# Design review: a nanobody against a Microviridae nonstructural protein

The target is a nonstructural protein from an unclassified Microviridae virus, or possibly one domain of it: MKIFTVHDSKAEAYLPPFYMKTKGEALRAFETTVKDTNSQFNKYPHDYTLVELGNFDENSAAIVTHQAPLILANASEYIH

The starting binder is a nanobody (VHH): QVQLVESGGGLVQAGGSLRLSCAASGFTLRDYVTHWYRQAPGKEREWVAAILRGLGNTHYADSVKGRFTISRDNAKNTVYLQMNSLKPEDTAVYYCNVEDFESPYEDKEYWGQGTQVTVSS

Co-folded model of the target and the binder:
């Protein structure tokens, strides 16, 4: 499993993390939220960046993080 | 065939500048996220910068912010890393990486062979 979150640049903080099998799944879930006109991602899209934090090993329960968050997308890419 | 070729590395004095290039063939860089990584001898590979798809939003590691600039030339299908105010700590092999998110069932990534940057004190 891969571990993802969203960085909020105005709050200077990361949202609670979530797990997906692939980057593609995380990108689709992120896009769906960004296109929801009620979401904060839709209202302030430049502030929100999807990142991958690392991996969760389903066999050992180990969590291994990347050296730095891997940048995948900014919400502004889906608006217009 | 997808291929990434880095160039522009070399030996430079501390405080100097270099511009690295990552030329792509077999796909259009504008449609993917491109990263620069670096690896010094005996150390783990370290993320340096990213340029996002489409509009090309940029992100930097704290250690290079303000000194390095990532950019993309869509006409040449090439990503650049402009490195200014170089320090000996920047000595590494620099790699470009492209993330392919086309399938929700599997991830693919592509790496270049790397280009050596050596900064003398």

Residues are numbered sequentially along each chain, with no antibody numbering scheme. Nothing here is measured: every structure and every outcome is a prediction.

## The site

The site centres on a target strand, Leu70 to Asn74, with the loop residues Gln67 and Ala68 before it and the helical Ser76, Glu77 and Tyr78 after it. A second patch runs from Thr22 into the helix carrying Lys23 and Leu27.

In the starting model, the binder's framework residues Glu46 and Trp47 meet the Gln67 loop, and His35 of CDR1 lies on the strand. CDR2 covers the strand and the helix that follows, while CDR3 gathers around the target's Lys23.

## CDR1 and CDR2 along the strand and adjoining helix

Trial 1 changes the binder by Leu52→Arg, and the predicted result is impaired binding. Leu52, in CDR2, rests against the target's Ile71, Ala73, Asn74 and Glu77, whereas the variant cannot be placed reliably. Arginine could in principle pair with Glu77, but a long, charged side chain probably fits poorly against the nonpolar part of this patch. The starting design remains the best design so far.

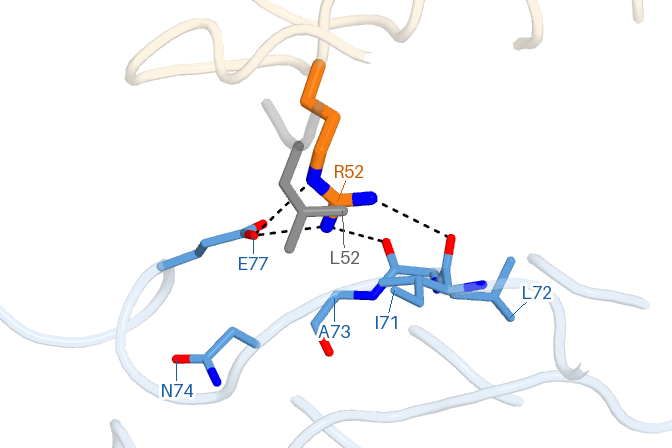
Leu52→Arg near the target's Ile71, Ala73, Asn74 and Glu77, with the old side chain in gray, the new one in orange and target residues in blue. In every panel, a dashed line is a polar contact in that particular model; the description keeps to bonds found in a majority of the models.

In trial 2, computed affinity following His35→Phe/Leu52→Ile turns out lower. The binder's His35 ordinarily contacts the target's Leu70 and Ile71, just along the strand from Leu52's patch, and the double mutant has no dependable pose. Phenylalanine removes hydrogen-bonding capacity and isoleucine moves a branch toward the backbone. Either could be responsible, and neither is kept.

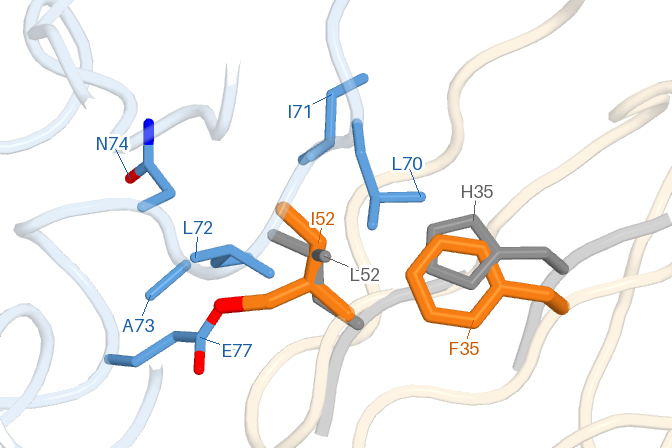
His35→Phe/Leu52→Ile along the target's Leu70 to Asn74 and Glu77.

After Arg53→Asn in trial 3, the binder is predicted to hold the target more loosely than the best design so far does. Arg53, in CDR2, makes a salt bridge with the target's Glu77 and a hydrogen bond to Tyr78. Asparagine is shorter and neutral, so losing reach and charge is a plausible cause, though the variant's placement is too uncertain to show it. Arginine stays.

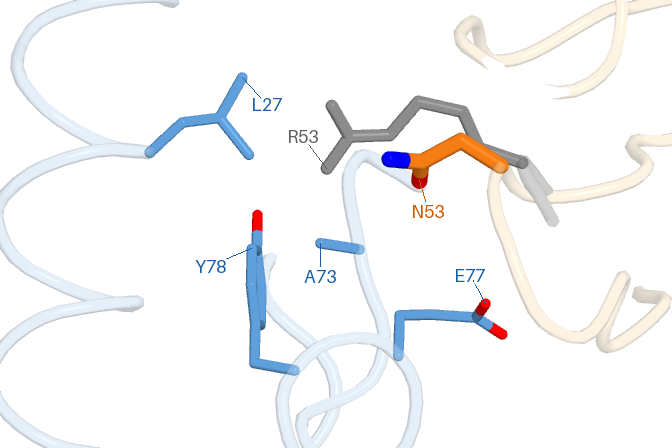
Arg53→Asn with the target's Leu27, Ala73, Glu77 and Tyr78.

## The CDR3 tip beside Thr22

In trial 4, the modelled interaction between the target and the Tyr105→Ile variant suffers. The binder's Tyr105 only grazes the target's Thr22, yet with isoleucine there is no convincing pose. The contacts do not explain this, although a side chain branched next to the backbone might alter the shape of CDR3. The mutation is dropped.

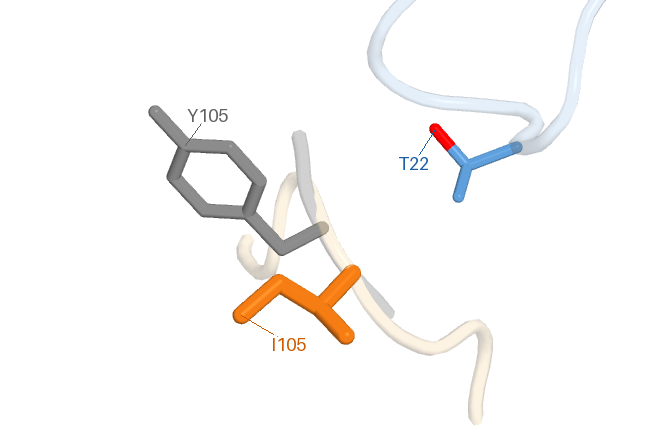
Tyr105→Ile beside the target's Thr22.

Trial 5, Pro104→Ile, makes the binder far stickier toward the target in the prediction. The binder's Pro104 offers a backbone hydrogen bond to the target's Thr22. Isoleucine keeps that bond and adds packing against Gly24 and Glu25 at the start of the helix. Glycine leaves room for a neighbour to approach closely, so the gain plausibly comes from covering this surface, perhaps helped by releasing proline's backbone constraint.

Elsewhere, the binder's Leu52 loses contact with the target's Glu77, and the binder's Asp107 comes close to the like-charged target residue Glu52. Ile104 is carried forward in the new best design so far.

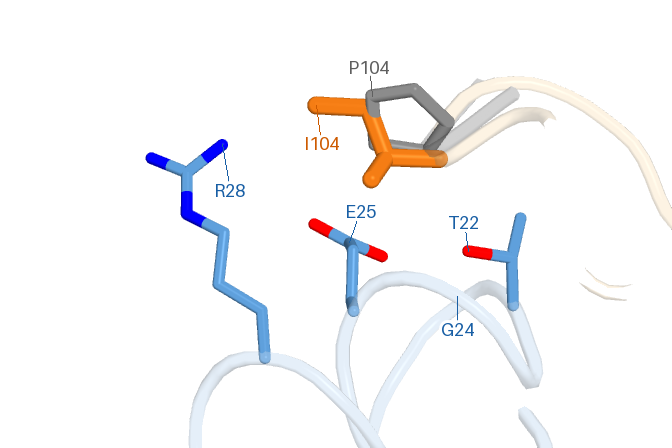
Pro104→Ile with the target's Thr22, Gly24, Glu25 and Arg28.

## CDR2 and CDR3 across the two patches

In trial 6, predicted binding after Leu52→Ile is far worse than that of the best design so far. The binder's leucine now lies on the target's Ile71, Ala73 and Asn74, while its isomer yields no trustworthy complex. The two are equally large and similarly hydrophobic, which suggests that shape matters here. This mutation could also account for trial 2, leaving the effect of His35→Phe unknown. Leucine stays.

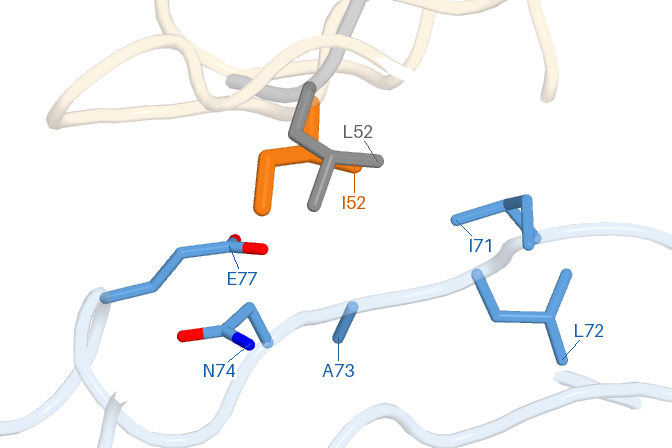
Leu52→Ile against the target's Ile71 to Asn74 and Glu77.

Trial 7 changes the binder by Arg53→Gly/Phe101→Tyr, and a large impairment of predicted binding follows. Glycine strips away the side chain that bonds to the target's Glu77 and Tyr78. Tyrosine adds a hydroxyl to the CDR3 ring that sits among the target's Lys23, Leu27 and Leu72. The variant's pose is unresolved. Trial 3 makes the loss of arginine a reasonable suspect, but tyrosine's share cannot be separated, and both are discarded.

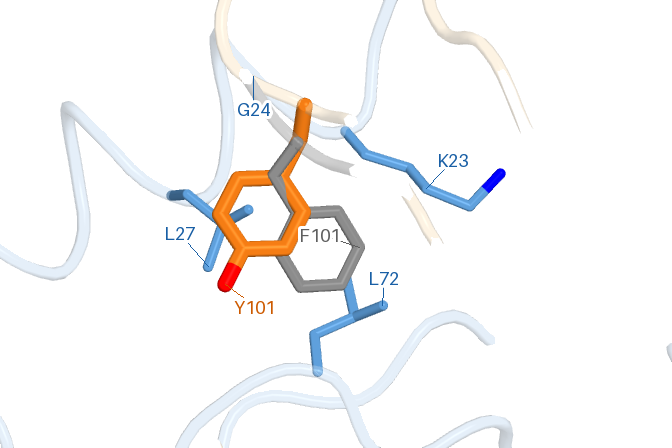
The Phe101→Tyr mutation of this pair, with the target's Lys23, Gly24, Leu27 and Leu72.

In trial 8, computed affinity following Phe101→Ser turns out much lower, and no reliable pose emerges. The target's Leu27, Leu72 and the hydrocarbon stem of Lys23 offer a greasy seat for the binder's phenylalanine. Small, polar serine probably leaves that seat empty, and it is not adopted.

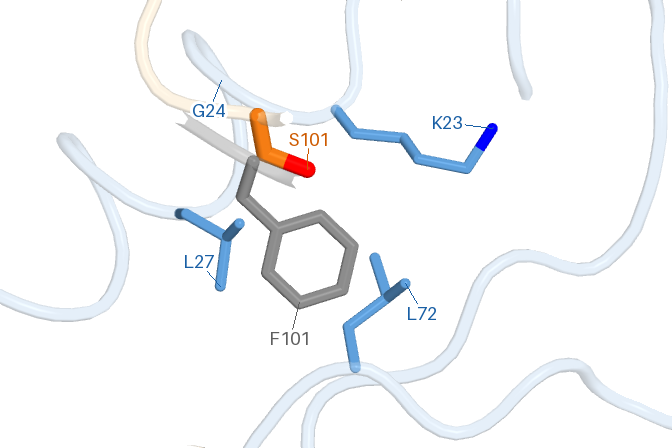
Phe101→Ser facing the target's Lys23, Gly24, Leu27 and Leu72.

After Leu52→Arg/Asp107→Gln in trial 9, the binder is expected to grip the target far more loosely than the best design so far does. At this stage the binder's Asp107, in CDR3, forms salt bridges with the target's Lys2 and Lys23, hydrogen-bonds to the Lys23 backbone and rests against Thr22. Glutamine would ease the repulsion from the target's Glu52 but give up both salt bridges. The variant cannot be positioned with confidence, and since Leu52→Arg is unfavorable alone, glutamine's effect is unclear. Neither is kept.

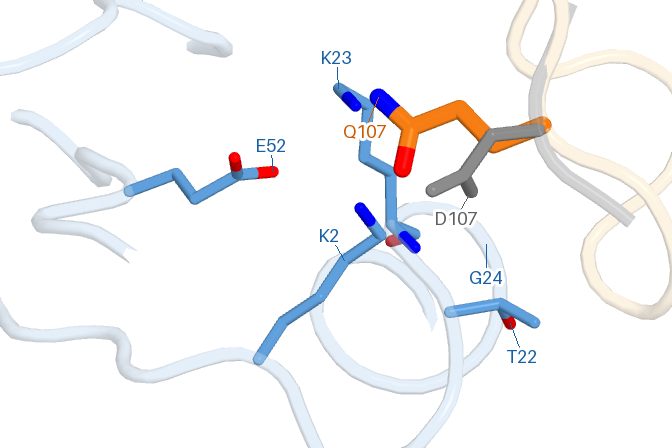
Asp107→Gln, with the variant laid onto the earlier design's pose, near the target's Lys2, Thr22, Lys23 and Glu52.

## The CDR2 flank

In trial 10, the modelled interaction between the target and the Asn57→Phe variant suffers greatly. The binder's Asn57 hydrogen-bonds to the target's Ser76 in the starting design, but by now only brushes Ser76 and Asn74. Such light contact does not explain why the variant lacks a credible pose. A bulky ring may crowd this polar edge or disturb CDR2. Asparagine stays.

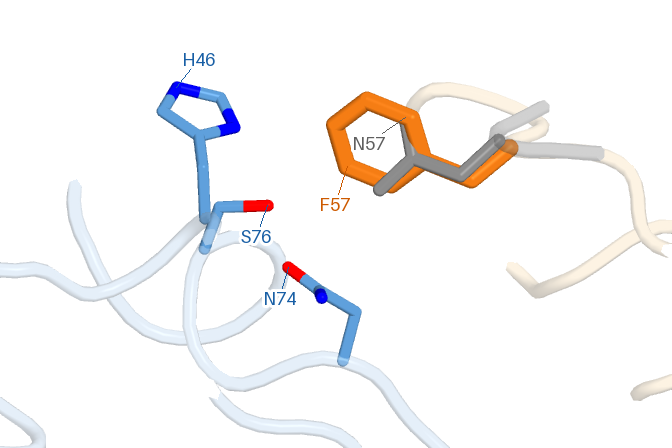
Asn57→Phe near the target's His46, Asn74 and Ser76.

Trial 11, His59→Tyr, renders the binder stickier toward the target, as modelled. The binder's histidine packs against the target's Ile71, and the longer tyrosine keeps that contact while reaching Thr49 as well. Bridging these two strand residues is the likely benefit. Nearby, the binder's Leu52 trades its contact with Ile71 for one with Glu77. Tyr59 joins Ile104 in the best design so far.

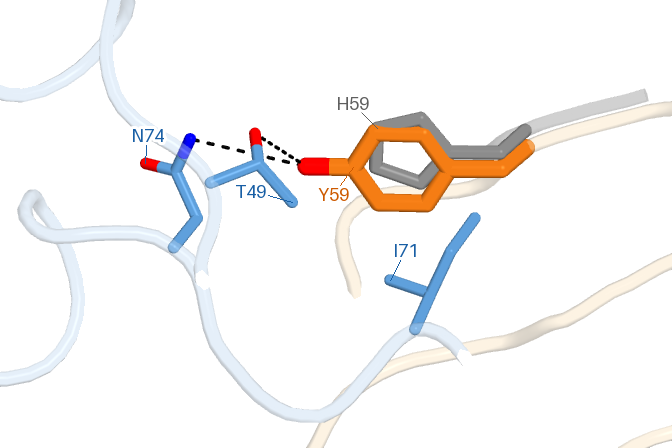
His59→Tyr with the target's Thr49, Ile71 and Asn74.

## CDR3 around Lys23

In trial 12, predicted binding after Phe101→Leu is on par with that of the best design so far. Leucine touches the same target residues, Lys23, Leu27 and Leu72. The binder's Glu99 picks up packing against Lys23, and its Asp107 sits clear of the target's Glu52, without net benefit. Set beside the serine result, this suggests that position 101 needs nonpolar bulk but not an aromatic ring. The design keeps phenylalanine.

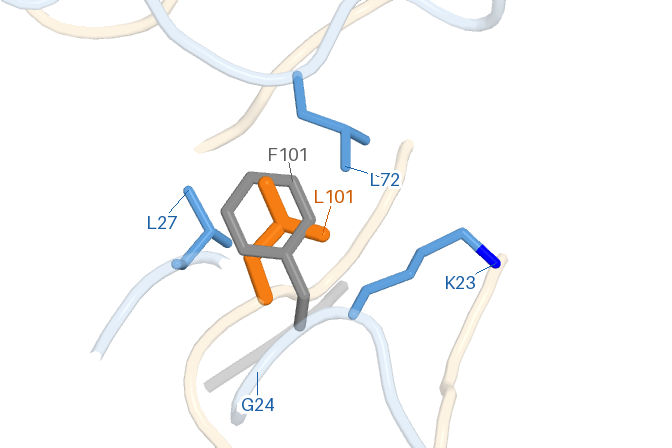
Phe101→Leu among the target's Lys23, Gly24, Leu27 and Leu72.

Trial 13 changes the binder by Asp107→Tyr, which brings a large predicted impairment and no dependable pose. Tyrosine cannot form aspartate's salt bridges to the target's Lys2 and Lys23, and its ring may be too large for the space. A compact acid seems to suit this spot despite the target's nearby Glu52, so Asp107 is retained.

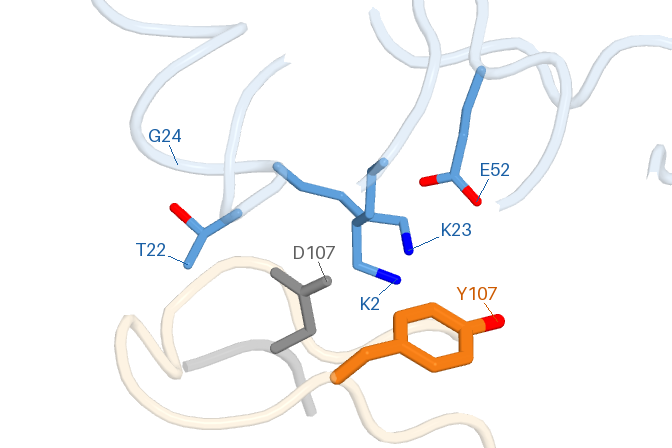
Asp107→Tyr near the target's Lys2, Thr22, Lys23 and Glu52.

In trial 14, computed affinity following Glu99→Leu/Phe101→Ile turns out higher. The binder's Glu99 has a salt bridge to the target's Lys23, which leucine replaces with packing against Lys23 and Leu70. Ile101 keeps the contacts with Lys23, Leu27 and Leu72. The backbones of the binder's Ile101 and Ser103 now both hydrogen-bond to the backbone of the target's Gly24, while the binder's Leu52 again loses touch with Glu77.

A more continuous nonpolar surface may outweigh the lost salt bridge, particularly as Asp107 still pairs with Lys23. Neither mutation is tested alone, so the credit belongs to the pair, and both enter the best design so far.

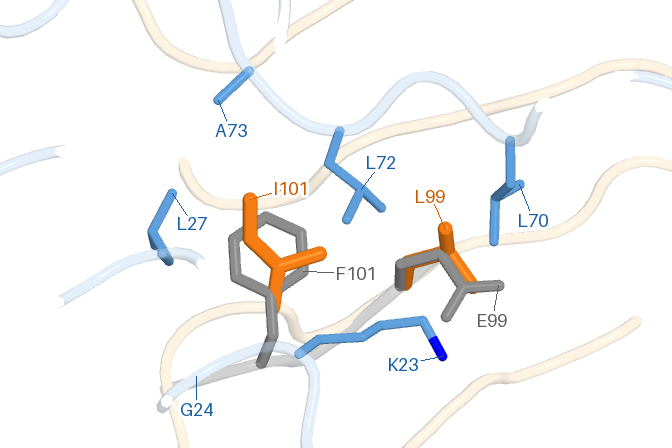
Glu99→Leu/Phe101→Ile with the target's Lys23, Gly24, Leu27, Leu70 and Leu72.

## The loop edges and the Gly24 helix

After Gly54→Tyr in trial 15, the binder is predicted to hold on about as tightly as the best design so far does. Neither glycine nor tyrosine at this CDR2 position makes lasting contact with the target, so the added ring apparently has nothing to engage. Glycine stays.

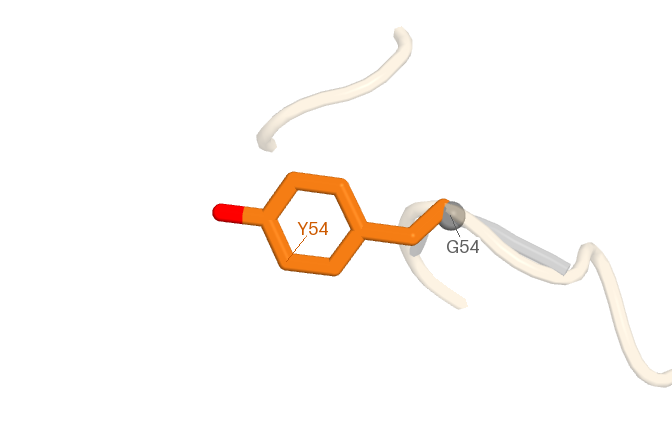
Gly54→Tyr, with no target residue close enough to be drawn.

In trial 16, the modelled interaction between the target and the Glu102→Ser variant is essentially unaffected. The binder's Glu102 skims the target's Gly24 and Leu27, and serine skims only Gly24. The acid's charge and length seem to contribute little, and the mutation is not carried forward.

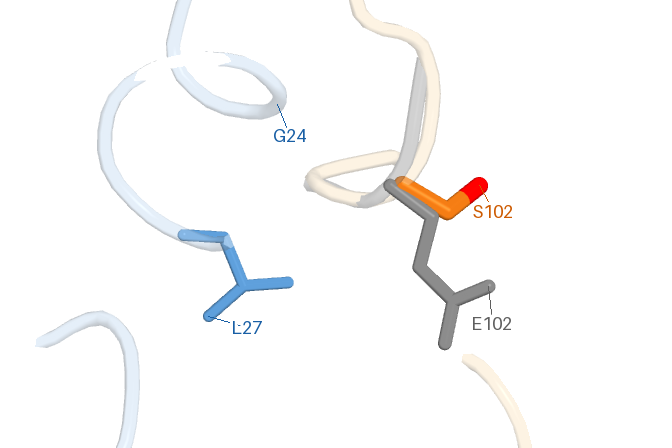
Glu102→Ser beside the target's Gly24 and Leu27.

Trial 17, Ile101→Met, leaves the binder no more or less sticky in the prediction. Methionine preserves the packing on the target's Lys23, Leu27 and Leu72. The backbone hydrogen bonds from binder positions 101 and 103 to the target's Gly24 disappear, while the binder's Leu52 regains Glu77. Those bonds may therefore matter less than filling the nonpolar seat. Isoleucine is retained.

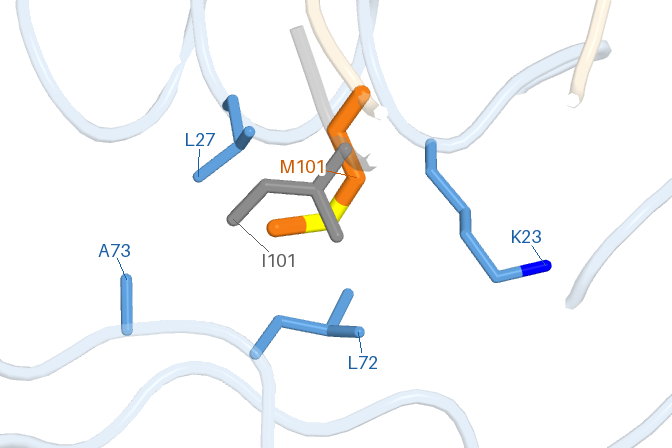
Ile101→Met against the target's Lys23, Leu27, Leu72 and Ala73.

In trial 18, expected binding after Ile104→Trp/Asp107→Gln is far worse than that of the best design so far. The binder's Ile104 now lies against the target's Gly24, Glu25 and Arg28, where tryptophan may be too bulky. Glutamine again removes the charge that pairs with Lys2 and Lys23. With no reliable pose and two changes, the cause cannot be assigned, and both are dropped.

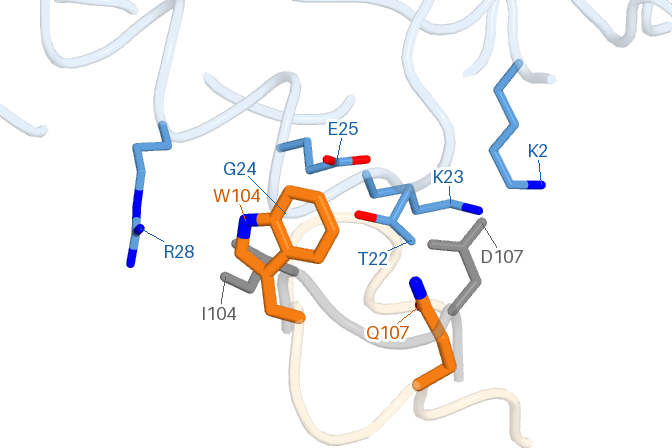
Ile104→Trp/Asp107→Gln, with the variant laid onto the earlier design's pose, near the target's Lys2, Thr22 to Glu25 and Arg28.

Trial 19 changes the binder by Tyr105→Gln, with no net effect on predicted binding. Both side chains make only glancing contact with the target's Thr22, so the ring appears dispensable. The isoleucine result in trial 4 may reflect its branching or the earlier, Pro104-containing loop. Tyrosine stays.

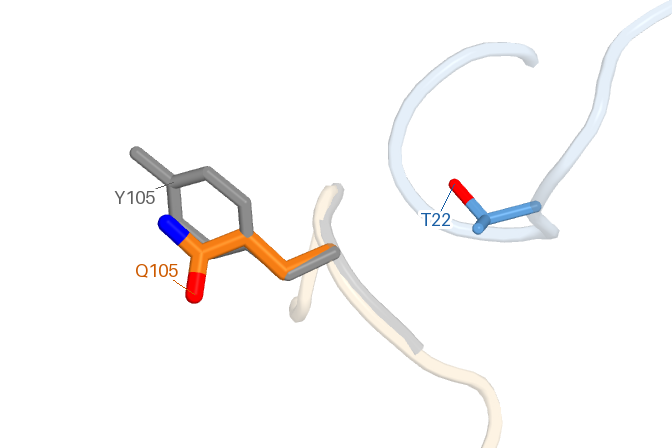
Tyr105→Gln beside the target's Thr22.

## The assembled interface

The best design overall is that of trial 14, carrying His59→Tyr/Glu99→Leu/Phe101→Ile/Pro104→Ile. It is predicted to bind far better than the starting design, and its interface is modelled with confidence.

Its sequence is: QVQLVESGGGLVQAGGSLRLSCAASGFTLRDYVTHWYRQAPGKEREWVAAILRGLGNTYYADSVKGRFTISRDNAKNTVYLQMNSLKPEDTAVYYCNVLDIESIYEDKEYWGQGTQVTVSS

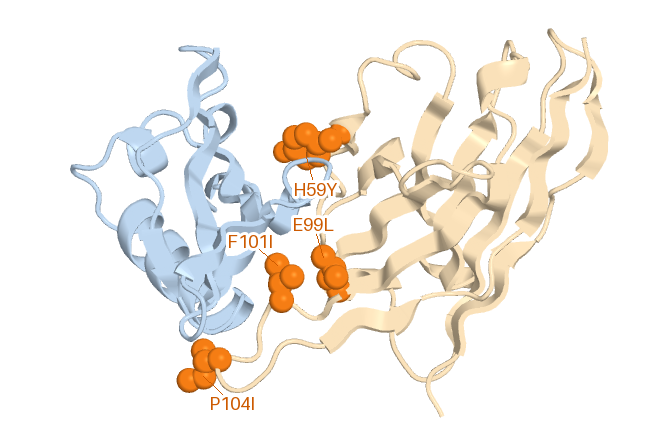
The whole final complex, with the target in pale blue, the binder in pale orange and the side chains that differ from the start as orange spheres.

## What this target wants from a binder

The predictions favor nonpolar cover around the target's Lys23 and the helix it begins. Binder position 101 needs a sizeable hydrophobic side chain against Leu27 and Leu72: Phe and Leu are comparable, as are Ile and Met beside Leu99. Leu99, favored together with Ile101, extends this surface to the target's Leu70. Isoleucine at binder position 104 covers Gly24, Glu25 and Arg28 and gives the largest predicted gain.

Charged partners are favored on both sides of the site, with the binder's Asp107 meeting the target's Lys2 and Lys23, and its Arg53 meeting Glu77 and Tyr78. Along the strand, the models prefer leucine at binder position 52, against Ala73 and Asn74, and tyrosine at 59, which spans Thr49 and Ile71 and hydrogen-bonds to Thr49 in the final model. The binder's Val33, His35, Glu46 and Trp47 complete the interface from Gln67 to Leu72, though none is tested alone.

The predictions argue against Arg or Ile at binder position 52, Asn at 53, Phe at 57, Ser at 101 and Tyr at 107, and against Ile at 105 in the starting loop. Every variant lacking Arg53 or Asp107 fares worse, although several carry a second mutation. Tyr at 54, Ser at 102 and Gln at 105 are tolerated, but offer no predicted gain.